Side-chain recognition between a minibinder and a cyclodeaminase/cyclohydrolase family protein

Target, a cyclodeaminase/cyclohydrolase family protein from Eubacteriaceae: MSEEKELIQRSCASFADILASKSAVPGGGGAAALVGALGSALGMMYLNLSIGKKKYAQHEADFQKKVEDLGAIKDELLSCVEEDAAAFRPLAKAYSMPKDTEVERERYRETLETALYTACGVPEKIMDLCEEALDAIEAVAGKGSELAKSDAAAAAMLCMAALNAAHLNVLINTTSMSNRVEAEAITDRCDSKLMRNNIKASELIDELRDEIRQSK

Starting minibinder, 71 residues: RRRSRLGSSEEDDARRRALNVTRLRQLDYLSQRAAARGGPSKYEKAAARSILDEGGDNPEIAERARRILAA

The site lay on a helical face of the target, comprising Glu138 and a stretch from Arg180 to Asp206. Met195 and Ile199 formed a nonpolar center, bordered by Ser192, Ser202, Arg196 and Lys200. Acidic residues flanked it, with Glu184 and Asp188 toward one end and Glu138, Glu203 and Asp206 toward the other.

All structures and binding effects described here were computed, and none was measured. Each mutant was made from, and compared with, the best sequence up to that point, called the working design.

1. Glu44→Met was predicted to improve binding greatly. The starting binder could not be placed reliably on the target, whereas the mutant adopted a defined position, with Met44 of its second helix resting against target Ile199. Removing a negative charge near target Glu203 may have helped, as may the particular fit of the flexible methionine. This mutant became the working design.

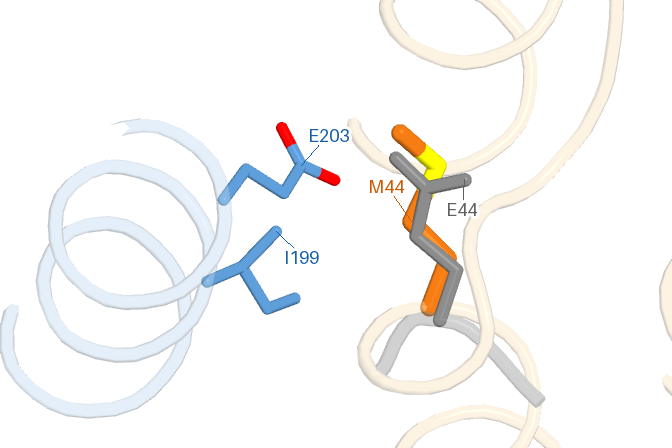
Glu44→Met is shown with the old side chain in gray, the new one in orange, and target Ile199 and Glu203 in blue. Here and below, any dashes link polar atoms that lie close in one sampled model; the discussion ignores those that don't recur across predictions.

2. With Arg15→Pro + Lys42→Thr, predicted affinity decreased sharply. Arg15, in the binder's first helix, had formed salt bridges with target Glu184 and Asp188, but proline only grazed Glu184. In the second helix, Thr42 lost the marginal contact that lysine had made with target Asp206, and the binder as a whole shifted. Lost charge pairing and proline's tendency to disrupt helices were plausible causes, although the mutations were not tested separately.

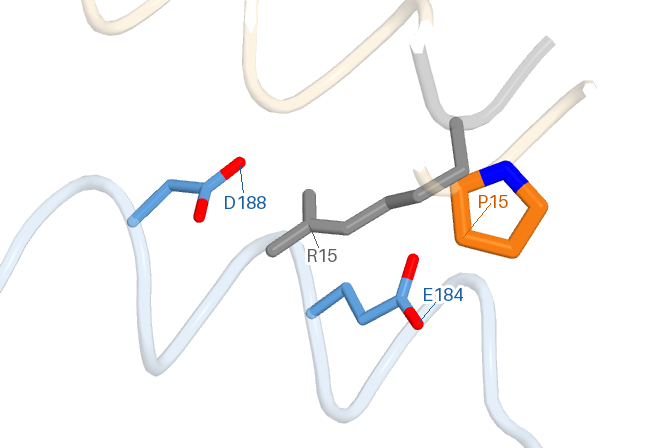
Arg15→Pro is shown beside target Glu184 and Asp188.

3. Arg33→Gln + Tyr43→Glu had a strongly negative predicted effect. Arg33, in the first helix, had paired with target Glu138 and Glu203 and leaned against Lys200. Tyr43, in the second, had lain across target Ile199, Ser202, Glu203 and Asp206, with a hydrogen bond to Asp206. The mutant had no dependable bound position. Placing a carboxylate among acidic residues probably caused repulsion, but this pair alone could not show which mutation mattered more.

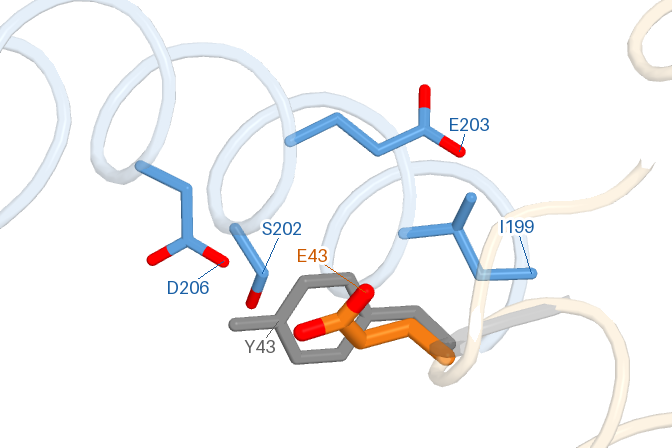
Tyr43→Glu is overlaid on the working design's pose, with target Ile199, Ser202, Glu203 and Asp206.

4. Arg37→Ala was predicted to diminish binding greatly. Arg37, late in the first helix, had only brushed target Glu203, and alanine made no lasting contact. So small a change in contacts did not explain the size of the loss, though the arginine may have supplied longer-range attraction to the acidic surface.

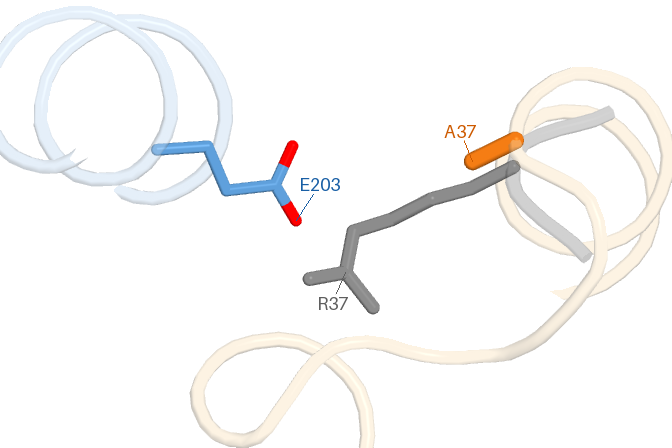
Arg37→Ala is shown with target Glu203.

5. Arg1→His + Arg33→Thr left computed binding about the same, and the working design was retained. Position 1, at the binder's terminus, had no stable contact with either side chain. Thr33 gave up the salt bridges to target Glu138 and Glu203 and the packing against Lys200. Those interactions therefore appeared dispensable, which pointed to Tyr43→Glu as the likelier source of the loss in mutant 3.

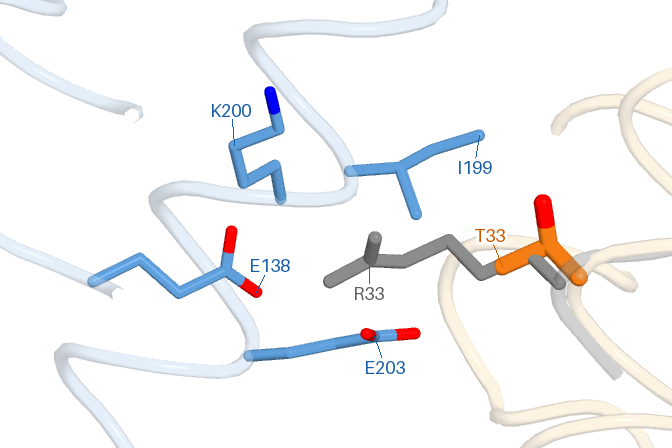
Arg33→Thr is shown among target Glu138, Ile199, Lys200 and Glu203.

6. Leu19→Gly + Leu30→Lys was predicted to impair binding severely. Both leucines belonged to the first helix, where Leu19 had lightly touched target Asp188 and Leu30 had packed against Met195. No reliable complex emerged for the mutant. Glycine may have destabilized the helix, and lysine may have been a poor partner for the nonpolar methionine, especially with target Arg196 nearby.

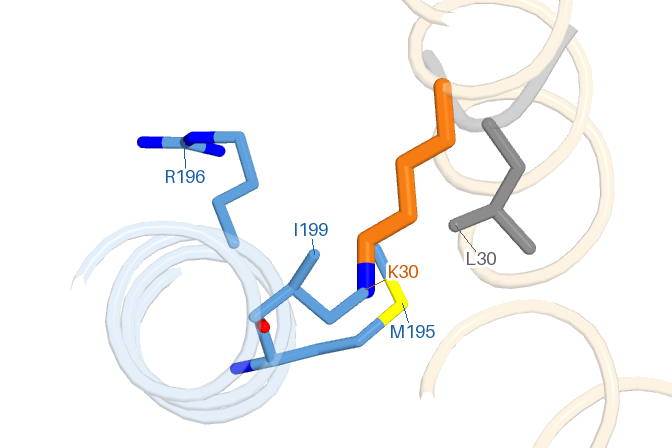
Leu30→Lys is superimposed on the working design's pose, near target Met195, Arg196 and Ile199.

7. Arg3→Lys made essentially no difference to predicted affinity. Neither side chain, at the beginning of the first helix, engaged the target in a sustained way, and the exchange preserved the positive charge. The mutation was not carried forward.

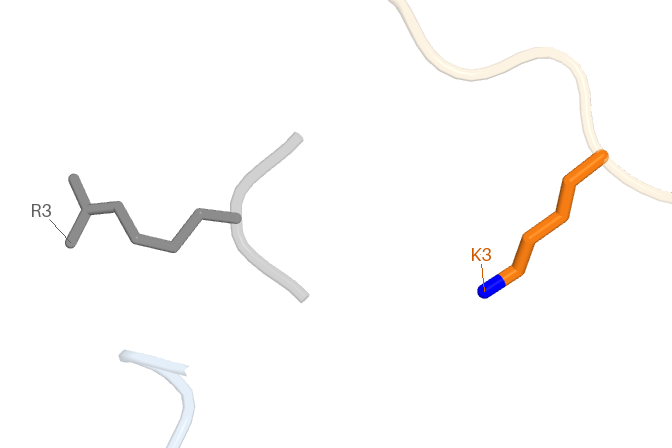
Arg3→Lys is shown with the earlier binder laid onto the mutant's pose and no target residue close enough to draw.

8. For Tyr43→Glu + Ala70→Ser, computed binding went down steeply. The ring that had covered target Ile199 and its neighbors was again removed, along with the hydroxyl that had bonded to Asp206, and again the binder's placement became uncertain. Ala70, in the third helix, had made no persistent contact. Together with mutant 3, this suggested that glutamate was poorly tolerated at position 43.

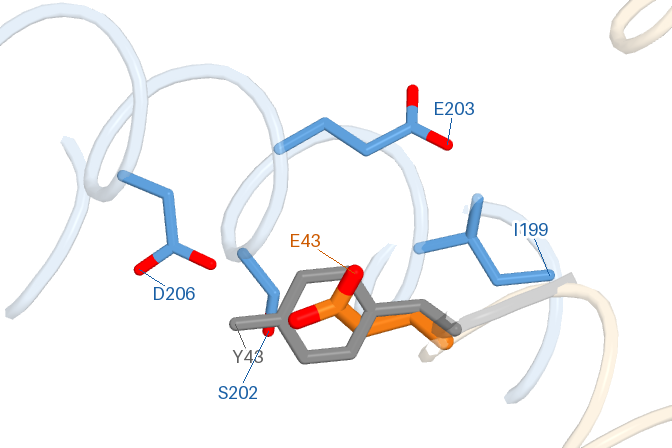
Tyr43→Glu is shown against target Ile199, Ser202, Glu203 and Asp206.

9. The predicted effect of Leu30→Ala + Tyr43→Trp was strongly negative. Leu30 had rested on target Met195 and Tyr43 on the patch from Ile199 to Asp206, but the mutant lacked a well-defined binding mode. Alanine may have been too short to reach the methionine, while tryptophan may have been too bulky or unable to reproduce the hydrogen bond. Either mutation could have been responsible.

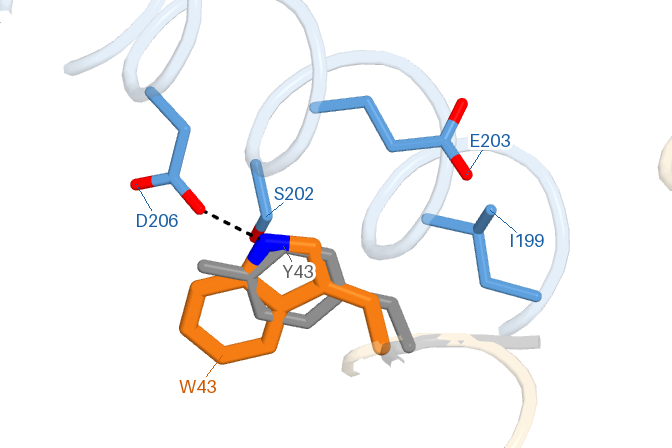
Tyr43→Trp is shown with target Ile199, Ser202, Glu203 and Asp206.

10. Gln26→Trp + Ser41→His brought a large decrease in predicted affinity. Gln26, in the first helix, had hydrogen-bonded to target Ser192 and lain against Met195. Ser41, in the loop before the second helix, had nestled against target Glu203 and hydrogen-bonded to it. The mutant could not be positioned with confidence, perhaps because bulkier rings disturbed one or both of these close polar fits.

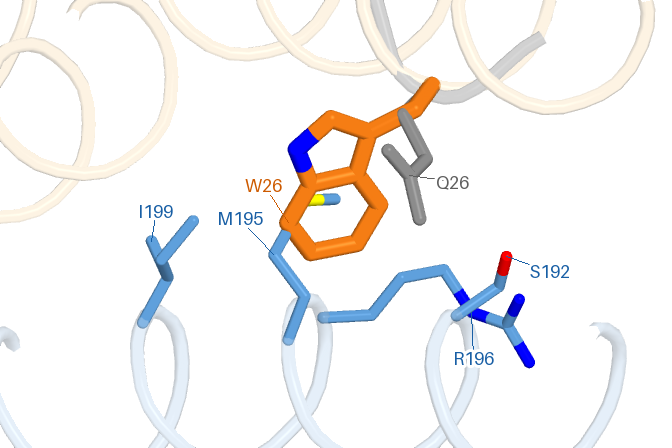
Gln26→Trp is laid onto the working design's pose, beside target Ser192, Met195, Arg196 and Ile199.

11. Met44→Leu was predicted to impair binding greatly. Methionine had packed against target Ile199, whereas leucine left the binder without a reliable placement. Since both are nonpolar and similar in size, hydrophobicity alone was evidently insufficient. Leucine's branched end may have fitted this space poorly.

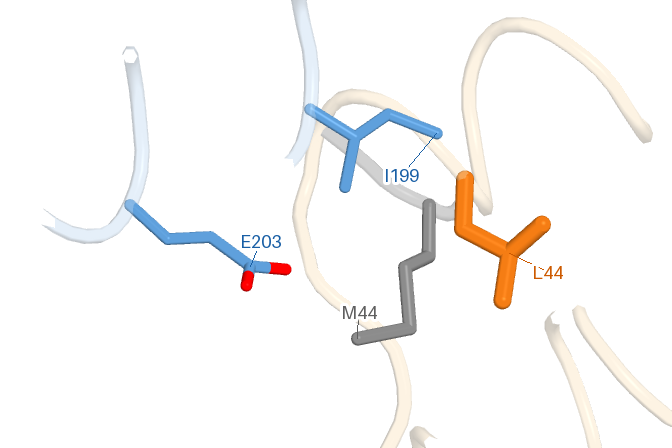
Met44→Leu is overlaid on the working design's pose, with target Ile199 and Glu203.

12. Ala14→Arg + Met44→Ile was predicted to boost binding. Ile44 made only glancing contact with target Ile199 and Glu203, in place of methionine's firmer packing, and position 14 in the first helix had no steady partner before or after. Elsewhere, binder Arg37 now packed against target Glu203 and formed a salt bridge with it. Isoleucine, which branches nearer the backbone than leucine, may have allowed a better seating, or the added positive charge may have suited the acidic site. Both mutations entered the working design.

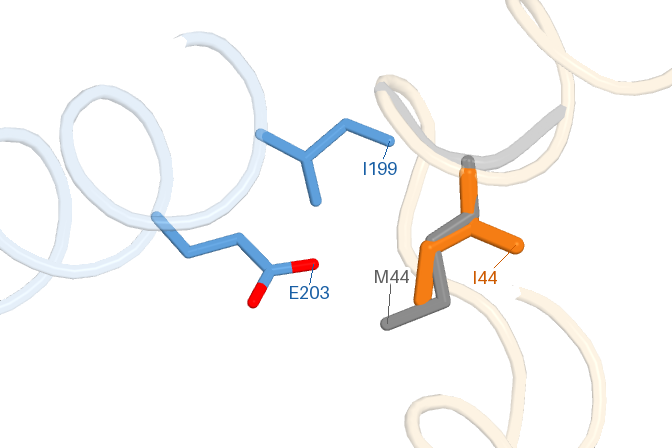
Met44→Ile is shown beside target Ile199 and Glu203.

13. With Thr22→Lys + Ser41→His, computed binding went down markedly. Thr22, in the first helix, had skimmed target Asp188 and Ser192, whereas lysine packed against Asp188 and paired with Asp191. Salt bridges also appeared from binder Arg25 to target Asp188 and from binder Lys42 to target Asp206. However, His41 touched target Glu203 without serine's hydrogen bond, binder Gln26 lost its bond to Ser192, and binder Arg15 lost its packing against Glu184 and its bridge to Asp188. The new ion pairs apparently did not compensate for the interactions that were lost.

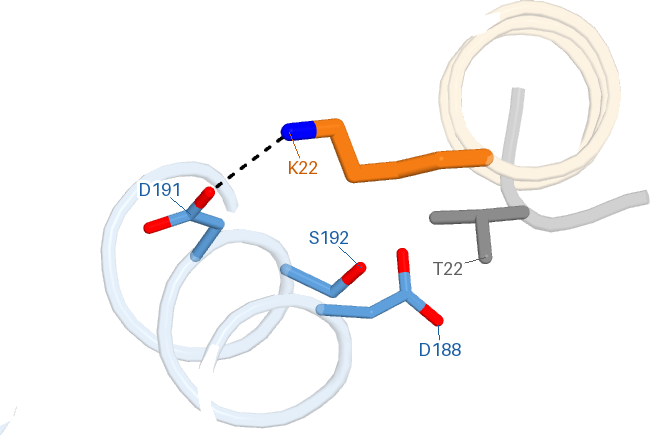
Thr22→Lys is shown with target Asp188, Asp191 and Ser192.

14. Tyr29→Trp + Ser31→Glu increased predicted affinity. Tyr29, in the first helix, had contacted target Met195 and Arg196, while tryptophan spread over Arg196, Ile199 and Lys200. A broad indole ring can cover nonpolar surface and lie favorably against arginine and lysine side chains. Position 31 had no stable target contact in either form, making tryptophan the likelier contributor, though it was not tested alone. The working design took on both mutations.

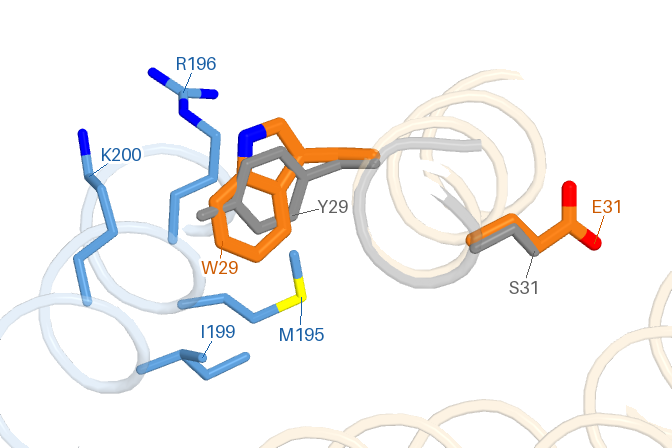
Tyr29→Trp + Ser31→Glu is shown with target Met195, Arg196, Ile199 and Lys200.

15. Arg15→Lys + Trp29→His was predicted to diminish binding sharply. Lys15 still lay against target Glu184 but lacked arginine's salt bridges to Glu184 and Asp188. His29 retained contact with target Arg196 but no longer covered Ile199 or Lys200. Although a positive charge and an aromatic ring were preserved, the reach of the guanidinium group, the area of the indole, or both seemed to matter.

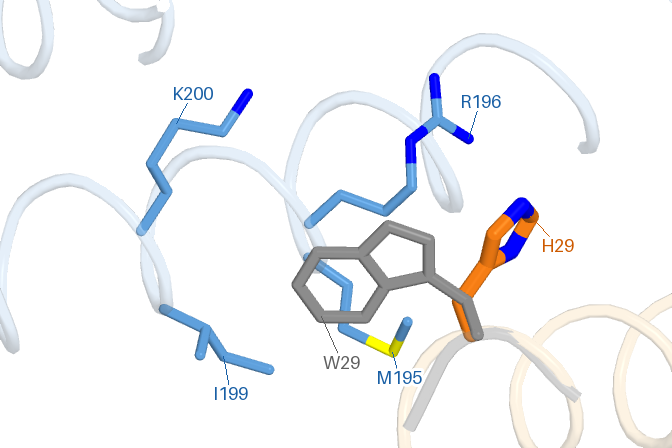
Trp29→His is shown near target Met195, Arg196, Ile199 and Lys200.

16. Tyr43→His + Ile61→Val had a roughly neutral predicted effect. Histidine kept the packing against target Ile199, Ser202 and Glu203 and the hydrogen bond to Asp206, losing only the packing against Asp206. Position 61, in the third helix, made no lasting target contact in either form. A smaller ring able to donate a hydrogen bond thus appeared to substitute adequately for tyrosine. The working design stayed unchanged.

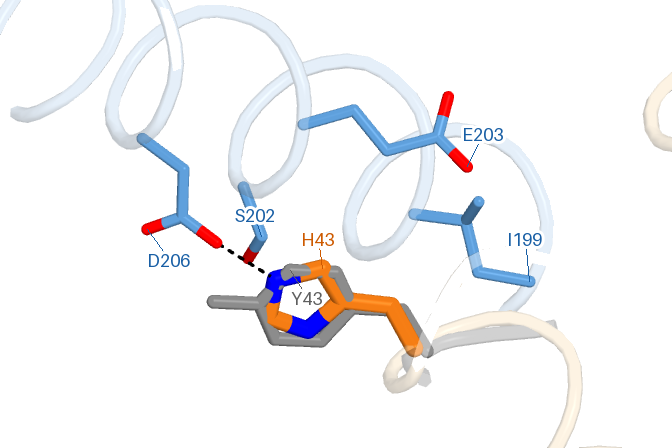
Tyr43→His is shown against target Ile199, Ser202, Glu203 and Asp206.

The best design overall was mutant 14, which differed from the start by Ala14→Arg + Tyr29→Trp + Ser31→Glu + Glu44→Ile. Its predicted binding was far better than that of the starting binder, and its interface was modelled with confidence. In this complex, binder Arg14 formed a salt bridge with target Glu184, and binder Ala47 joined Gln26 and Leu30 around target Met195.

Final sequence: RRRSRLGSSEEDDRRRRALNVTRLRQLDWLEQRAAARGGPSKYIKAAARSILDEGGDNPEIAERARRILAA

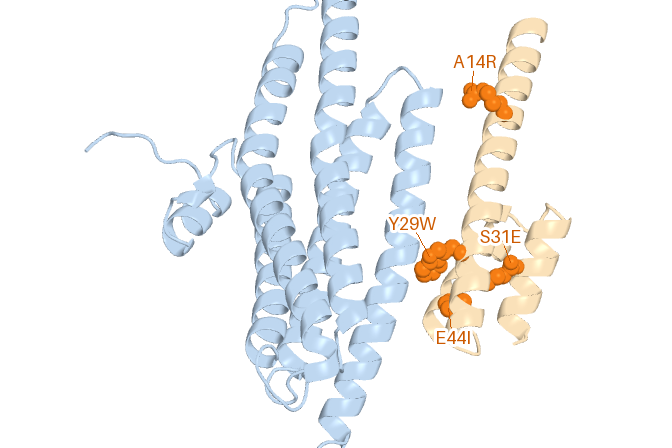
The whole final complex is shown with the target in pale blue, the binder in pale orange, and side chains that differ from the start as orange spheres.

Against this target, the predictions favored a binder that covered Met195 and Ile199 with well-fitted side chains and offered positive charges and hydrogen-bond donors to the acidic flanks. At the center, the preferred binder residues were a broad aromatic Trp29, nonpolar Leu30 and Ala47, and Gln26 bonded to target Ser192. Position 44 was sensitive to shape, accepting methionine or, alongside Arg14, isoleucine. On one flank, binder Arg14 and Arg15 met target Glu184, with Arg15 also reaching Asp188. On the other, binder Arg37 and a small polar Ser41 engaged target Glu203, while tyrosine or histidine at position 43 supplied a ring and a hydrogen bond to Asp206. Binder Arg33 appeared replaceable despite its salt bridges.

The predictions most directly disfavored glutamate or leucine at binder position 44 and alanine at 37. Evidence from paired mutations, which was less certain, also weighed against glutamate or tryptophan at 43, bulky rings at 26 or 41, histidine at 29, lysine at 22, replacement of Arg15 or Leu30, and proline or glycine within the first helix.